Engineer: The target is a DUF6318 domain-containing protein from the bacterium Actinomyces, and the chain shown may be only one domain of it. The binder is a nanobody, a single antibody domain that reaches its target mainly through three loops, CDR1, CDR2 and CDR3. Both chains are numbered sequentially from their first residue.

Target sequence: MDEESARGATGSVQYFLELYRYAYMTGDTTELAAMSEDGCVFCNSVVDRVNQLHKDGGWAQKWDQTVTNVRYYDKLEGYDYSRIEATIDYGEMTSYSGGTWKATTVPPTEGQKIRFAIRYTNGRWMIREGEVLS

Starting binder sequence: QVQLVESGGGSVQAGGSLRLSCAASGSDLYVLLMGWYRQAPGKQRELVAAINSDGLTKYADFVKGRFTISRDNAKNTVYLQMNSLKPEDTAVYYCKALIRPSPDSKTSYHYWGQGTQVTVSS

Predicted starting complex, target first:
């Protein structure tokens, strides 16, 4: 994960996805934010949504997620970032409000694709941006 | 039909311990959340502790490590171990659960226990 290689980049994206789920379950966005660049709109929106959920005492139940495919694309000439396309299967996702325990359930999604722009900075891979493709 | 059956309340001296239990009765239940609320005379009902089906817990600030919530998913039962009890903990304690009452249900419902009195003497 800390290697400056396709394997290190791929491992970092998989770790980011684990931190994404962890943040929703616990409200702890510290590690997710630490591997995210300040300009990452996708990352910042996740932090904001997690904070809003947990501000009211809400939480999310652990959901199943499986990365079924990962493709690494090396930097294009003139660019300082690589790209990773991850294909993810999600199980049912349930969250609860803190005040009333109102459950909100999102049905399973198969084959969701997210493209990550990532770059190696100071000995680690940082998430520059994310985009849901499908 | 789903019922919550509470037990374990009573009177103790300050510094004592009690263990509350609450079982959800019914077949084929999926219990999403269980927890405890309390209500002292003249006050609003307030959360004490909750636990979800993954075992993650939340505690009110006033608990400060004195109480521990746990659950036995096979028995659909939640427990509240209450240690270092103070007179301020005197209240009626209510079990609350969020449950899908059948395997085909996509709807969850809130259920409350009848309440059990906890009295802590100085």
């Amino acid at each position: 994960m800390d290697e400056e290689s396709a394997r290190g980049a791929t491992g970092s994206v998989q770790y980011f996805l684990e931190l994404y789920r962890y943040a929703y379950m616990t409200g702890d966005t510290t590690e997710l934010a630490a591997m995210s660049e300040d300009g990452c709109v996708f990352c910042n929106s996740v932090v904001d949504r997690v904070n809003q959920l947990h501000k009211d005492g809400g939480w999310a139940q652990k959901w199943d997620q499986t990365v079924t495919n990962v493709r690494y694309y090396d930097k294009l000439e003139g660019y300082d970032y690589s790209r990773i396309e991850a294909t993810i299967d999600y199980g049912e996702m349930t969250s609860y409000s803190g005040g009333t325990w109102k459950a909100t359930t999102v049905p399973p999604t198969e084959g969701q694709k997210i493209r990550f722009a990532i770059r190696y900075t100071n000995g680690r891979w940082m998430i520059r941006e994310g985009e849901v493709l499908s | 039909q789903v019922q919550l059956v509470e037990s374990g309340g009573g009177s103790v001296q300050a510094g004592g311990s009690l263990r509350l239990s609450c079982a959800a009765s019914g077949s084929d239940l999926y219990v999403l959340l269980m927890g405890w609320y309390r209500q002292a005379p003249g006050k609003q009902r307030e959360l004490v502790a909750a636990i979800n089906s993954d075992g993650l817990t939340k505690y009110a600030d006033f608990v400060k490590g004195r109480f521990t919530i746990s659950r036995d998913n096979a028995k659909n039962t939640v427990y509240l171990q209450m240690n270092s009890l103070k007179p301020e903990d005197t209240a009626v304690y209510y079990c609350k659960a969020l449950i899908r009452p059948s395997p085909d249900s996509k709807t969850s419902y809130h259920y409350w226990g009848q309440g059990t009195q906890v009295t802590v003497s100085s």

What does the site on the target look like?

Analyst: It is a mixed surface. Target strands supply T94, Y96, W101, A103 and T105; loops supply G57, G58, W59, A60, Q61, K62, G99 and T100; helices add M25, T26 and H54. So there are broad aromatic faces at W59, Y96 and W101, with polar groups, exposed backbone and the positive charge of K62 around them. The complexes are modelled, and each verdict is a computed shift in binding that no experiment has checked. For the starting binder, the model does not settle on a placement it can trust.

Engineer: That binder is the first baseline. Trial 1 is I51R, in CDR2. How does the mutation fare?

Analyst: I51R is predicted to be harmful, so the baseline keeps I51. Neither version has a trustworthy placement, so contacts cannot explain the result. The mutation does swap a nonpolar side chain for a longer, positively charged one, and that change of character may be the cost.

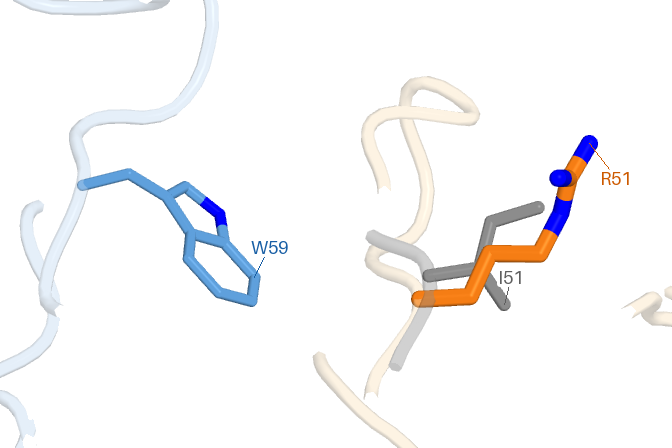
Trial 1, I51R: the binder's old side chain is gray, the new one orange, and target residue W59 blue. Dashes in these pictures mark polar contacts in a single prediction; the text goes by what most predictions agree on, which may be fewer bonds.

Engineer: Trial 2 moves to CDR1 with L33E. What does a carboxylate do there?

Analyst: L33E underperforms in silico, and L33 stays. Again there is no reliable placement before or after, so no contact can be blamed. Glutamate is charged where leucine is nonpolar, and my inference is that this position does not welcome the charge.

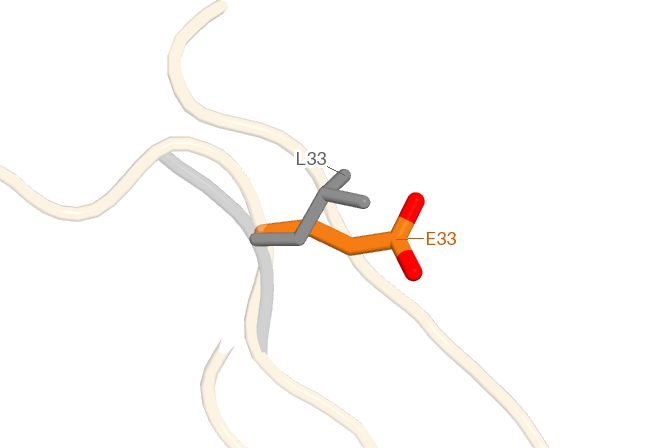
Trial 2, L33E, with the old binder laid onto the new pose; no target residue is close enough to be drawn.

Engineer: Trial 3 is at the same position: L33I. The two side chains are isomers, so does the model see any difference?

Analyst: It does. L33I outperforms the baseline in silico and is carried forward. The model now gives a usable placement, with I33 of the binder resting against W59, Y96 and W101 of the target. A nonpolar side chain suits that aromatic group. Leucine is just as nonpolar, though, so the contacts do not say why isoleucine is preferred.

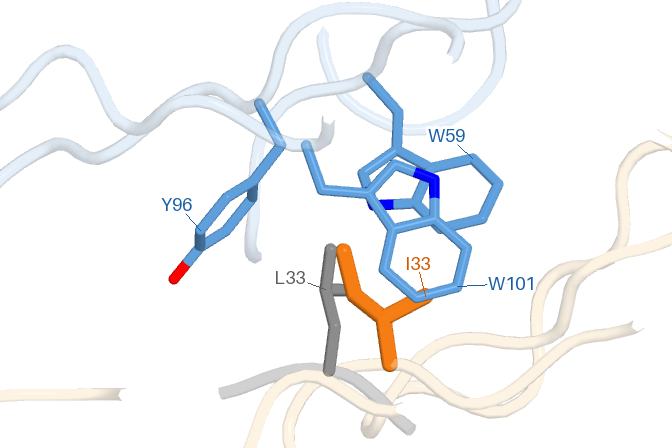
Trial 3, L33I, with target residues W59, Y96 and W101.

Engineer: Trial 4, on the baseline with I33, is N52H in CDR2. What is N52 doing, and what does histidine change?

Analyst: N52H is predicted to be strongly harmful, and the baseline is unchanged. N52 lies against the target's W59; with H52 the trusted placement is gone. Histidine is bulkier than asparagine, so there may be too little room for it beside the tryptophan.

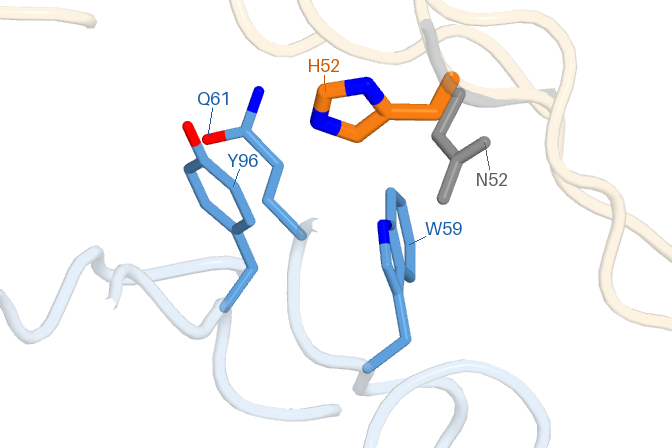
Trial 4, N52H, with target residues W59, Q61 and Y96.

Engineer: Trial 5 combines two mutations, L32S in CDR1 and A50F in CDR2. Can the pair be read?

Analyst: Only as a pair. L32S/A50F is predicted to be strongly harmful and is dropped. Beforehand, L32 makes slight contact with the target's Q61 and Y96, and A50 with W59 and W101. Both contacts vanish along with the placement. One mutation removes nonpolar bulk and the other adds a large ring; either could be at fault, and nothing here separates them.

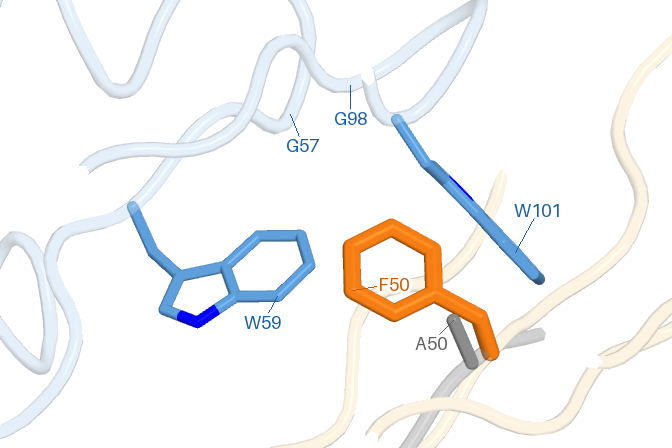
Trial 5, showing A50F, with target residues G57, W59, G98 and W101.

Engineer: Trial 6 is S53Y, also in CDR2. Does a large aromatic side chain find anything to hold?

Analyst: S53Y underperforms in silico, and S53 is kept. The serine only grazes the target's Q61, and the tyrosine does no more than that. The contacts do not explain the loss; they show only that the added bulk brings no new partner.

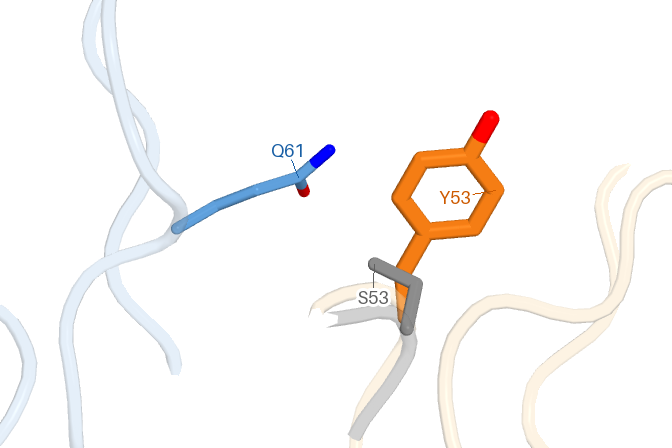
Trial 6, S53Y, with target residue Q61.

Engineer: Trial 7 is L56I, another leucine-to-isoleucine swap, this time in CDR2. What happens?

Analyst: L56I is predicted to be helpful and joins I33 in the baseline. L56 touches the target's M25 and T26, while I56 keeps only T26. Elsewhere, D54 of the binder now sits against K62 of the target. Those two carry opposite charges, so their attraction may outweigh the lost M25 contact.

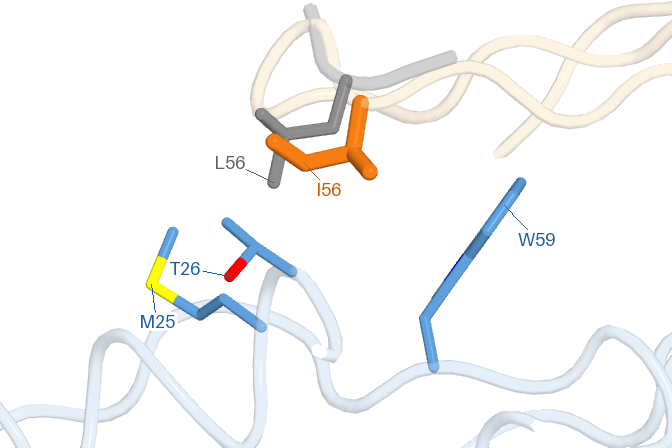
Trial 7, L56I, with target residues M25, T26 and W59.

Engineer: Trial 8 pairs two CDR1 mutations, Y30V and M34N. What do the originals contribute?

Analyst: Y30V/M34N is predicted to be strongly harmful, so both originals stay. Y30 hydrogen-bonds to the target's Q61, and M34 lightly touches W101. The double mutant has no dependable placement. Valine's side chain cannot form a hydrogen bond, which may matter, but this pair alone cannot divide the blame.

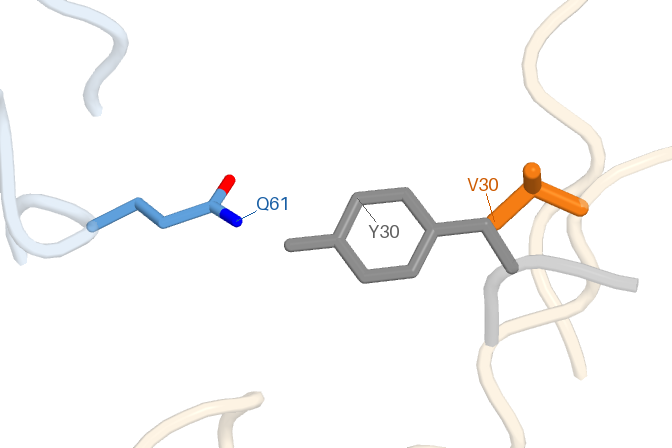
Trial 8, showing Y30V laid onto the earlier design's pose, with target residue Q61.

Engineer: Trial 9 goes to CDR3 with K96L. K96 lies near an aromatic residue of the target, so is leucine a fair substitute?

Analyst: No: K96L is predicted to be strongly harmful, and K96 stays. Both side chains rest against the target's W101, and the leucine version even gains a contact between the binder's H110 and the target's T100. Contact with the tryptophan is therefore not the whole story. What leucine lacks is lysine's positive charge and its ability to hydrogen-bond, and that is the likelier cost.

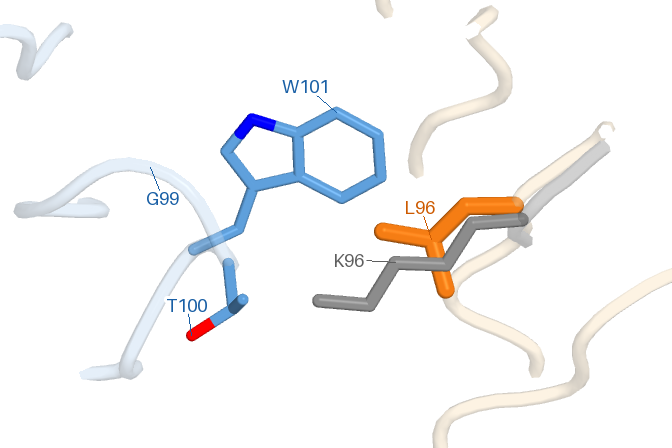
Trial 9, K96L, with target residues G99, T100 and W101.

Engineer: Trial 10 returns to position 30 alone, with Y30S. Serine keeps a hydroxyl group; is that enough?

Analyst: It is not. Y30S is predicted to be strongly harmful, and Y30 is retained. The hydrogen bond to the target's Q61 disappears with the placement. Serine is much smaller than tyrosine and has no ring, so a hydroxyl by itself does not seem to replace it. This also shows that changing Y30 alone can be costly, whatever M34N adds in trial 8.

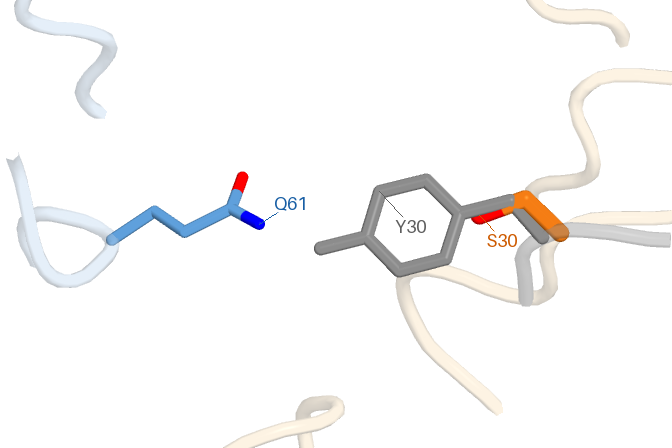
Trial 10, Y30S laid onto the earlier design's pose, with target residue Q61.

Engineer: Trial 11 is L98D in CDR3. What does L98 face?

Analyst: L98D is predicted to be strongly harmful and is not kept. L98 sits against Y96 and W101 of the target, and with D98 the model loses its placement. A negative charge is a poor exchange for a nonpolar side chain beside two aromatic residues, which probably accounts for the result.

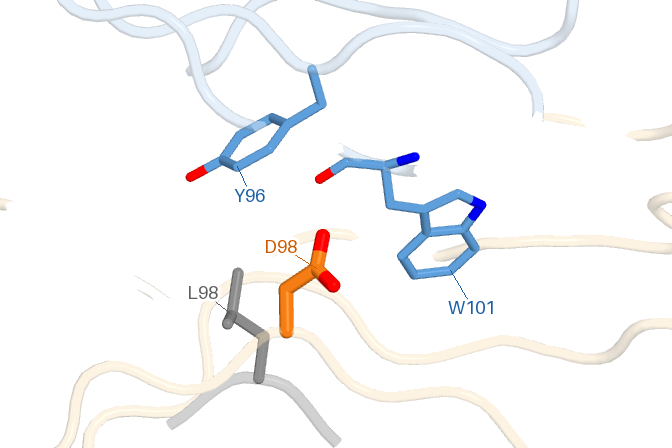
Trial 11, L98D, with target residues Y96 and W101.

Engineer: Trial 12 joins I33L, which restores the starting residue in CDR1, with T107E in CDR3. How does the pair do?

Analyst: I33L/T107E underperforms the baseline by a wide margin in silico, so I33 and T107 remain. The contacts offer no reason. L33 meets the same W59, Y96 and W101 as I33, and position 107 has no lasting contact with the target either way. There are even gains: A50 against W59, I56 against M25, and a hydrogen bond from H110 to the backbone of the target's W101. The reversal at 33 agrees with trial 3, but the new negative charge at 107 could also be to blame.

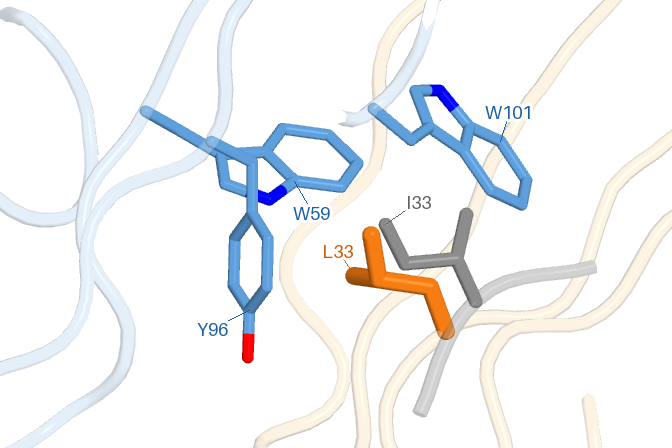
Trial 12, showing I33L, with target residues W59, Y96 and W101.

Engineer: Trial 13 is another pair: N52Q in CDR2 and L98Y in CDR3. Both are milder than the earlier changes at those positions. Does that matter?

Analyst: Not enough. N52Q/L98Y is predicted to be strongly harmful, and the baseline stands. N52 loses its contact with the target's W59, L98 loses Y96 and W101, and the placement goes with them. Both new side chains are larger than the ones they replace, so crowding is a plausible cause, but the share of each is unknown.

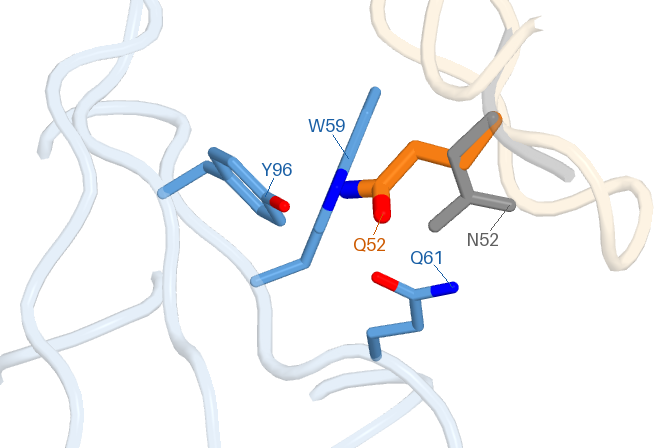
Trial 13, showing N52Q laid onto the earlier design's pose, with target residues W59, Q61 and Y96.

Engineer: Trial 14 is M34G in CDR1, which strips the side chain away. What follows?

Analyst: M34G is predicted to be harmful, though less so than the double mutation of trial 8, and M34 stays. The slight contact with the target's W101 survives. K96 gains a hydrogen bond to the backbone of the target's G99, while Y30 loses its bond to Q61. That loss may explain the result, given how poorly changes at Y30 fare.

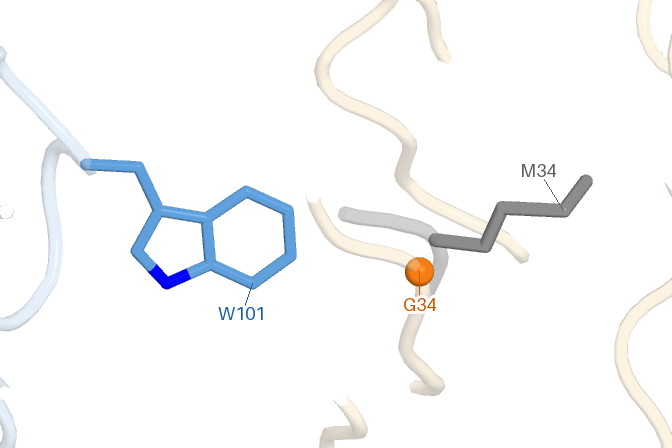
Trial 14, M34G, with target residue W101.

Engineer: Trial 15 goes back to CDR2 with I51F. This one stays nonpolar, so how does it compare?

Analyst: I51F underperforms in silico, and I51 is kept. Either side chain only brushes the target's W59. K96 gains a hydrogen bond to the backbone of T100, but Y30 again loses Q61. Phenylalanine is larger than isoleucine, as arginine is in trial 1, so limited room at position 51 would fit both results.

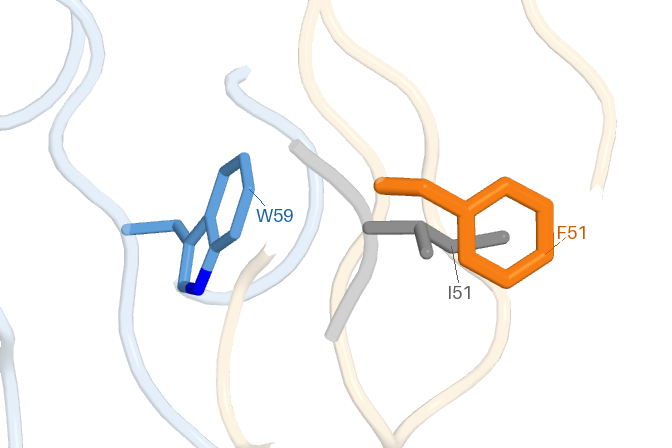
Trial 15, I51F, with target residue W59.

Engineer: Trial 16 pairs I33F in CDR1 with K96V in CDR3. What becomes of those two contacts?

Analyst: I33F/K96V is predicted to be strongly harmful and is rejected. I33 loses W59, Y96 and W101, K96 loses W101, and no reliable placement remains. Valine, like leucine in trial 9, lacks lysine's charge, while phenylalanine brings extra bulk to position 33. Either may contribute.

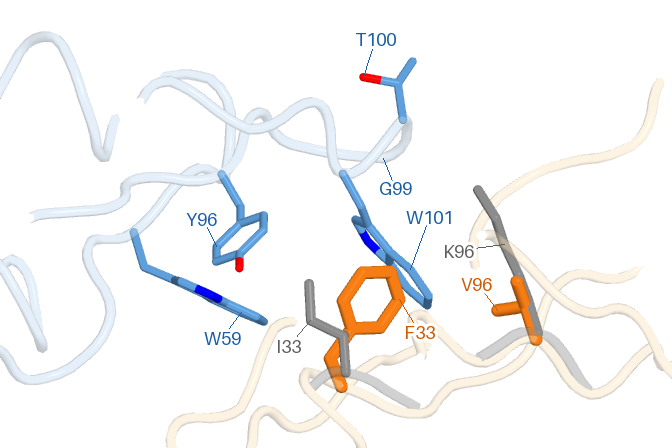
Trial 16, I33F/K96V laid onto the earlier design's pose, with target residues W59, Y96, G99, T100 and W101.

Engineer: Trial 17 makes two CDR3 mutations, A97G and S108R. What do they do to the loop's contacts?

Analyst: A97G/S108R outperforms the baseline in silico, and both mutations are carried forward. Position 97 grazes the target's W101 before and after. S108 has no lasting partner, whereas R108 hydrogen-bonds to Y96 and lies against A103. K96 also gains a hydrogen bond to the backbone of G99. Arginine's longer, polar side chain plausibly supplies the new contacts, but A97G was never tried alone, so the credit stays shared.

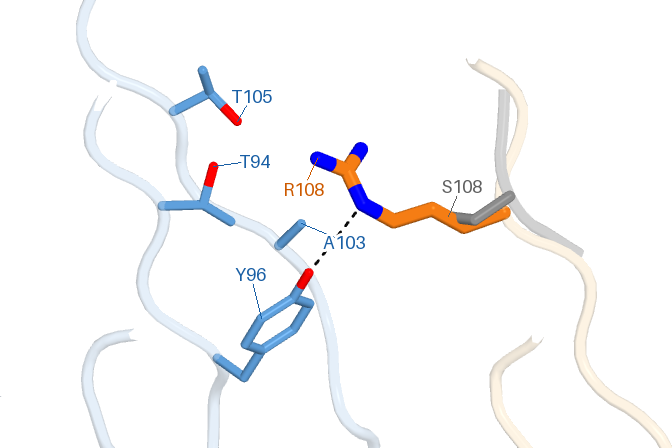
Trial 17, showing S108R, with target residues T94, Y96, A103 and T105.

Engineer: Which design is the overall best, then?

Analyst: The one from trial 17, which carries L33I/L56I/A97G/S108R. It is predicted to be far better than the start, with moderate confidence in its modelled interface.

Final binder sequence: QVQLVESGGGSVQAGGSLRLSCAASGSDLYVLIMGWYRQAPGKQRELVAAINSDGITKYADFVKGRFTISRDNAKNTVYLQMNSLKPEDTAVYYCKGLIRPSPDSKTRYHYWGQGTQVTVSS

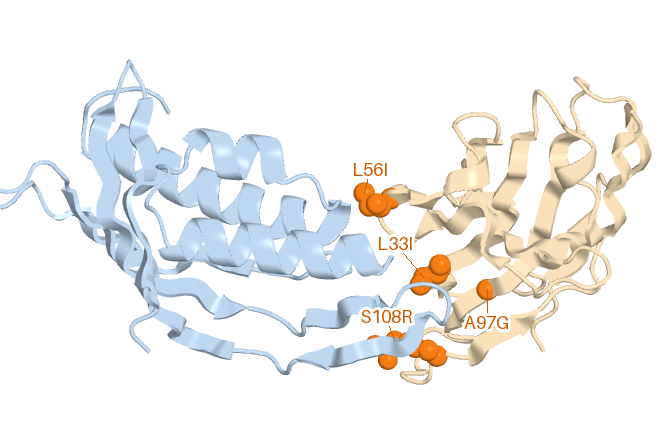
The whole final complex, with the target pale blue, the binder pale orange, and the side chains that differ from the start as orange spheres.

Engineer: So what does this target want from a binder?

Analyst: The predictions favor a nonpolar center. I33 and L98 cover the target's W59, Y96 and W101. At 33, isoleucine is favored over leucine and glutamate; at 98, aspartate does badly, and tyrosine does too, though only alongside N52Q. Beside them, N52 should stay small, and position 51 seems to prefer its isoleucine to anything larger.

Around that center the predictions favor polar and charged side chains. K96 should remain lysine, reaching W101 and the backbone of G99. D54 suits K62. R108 looks useful against Y96 and A103, with the doubt that it arrived together with A97G. K58, which bonds to H54 and the backbone of G58, and the framework's Y37, which bonds to the backbone of G99, also hold the final model together, though neither was varied. Y30 is worth keeping because its replacements fare badly, even if its bond to Q61 is not among the final model's main contacts.

What to avoid is a negative charge facing the aromatic residues, extra bulk at 51, 52 or 53, and trading K96 for a purely nonpolar side chain. A new contact is not proof of a gain either: several of the weaker variants pick one up.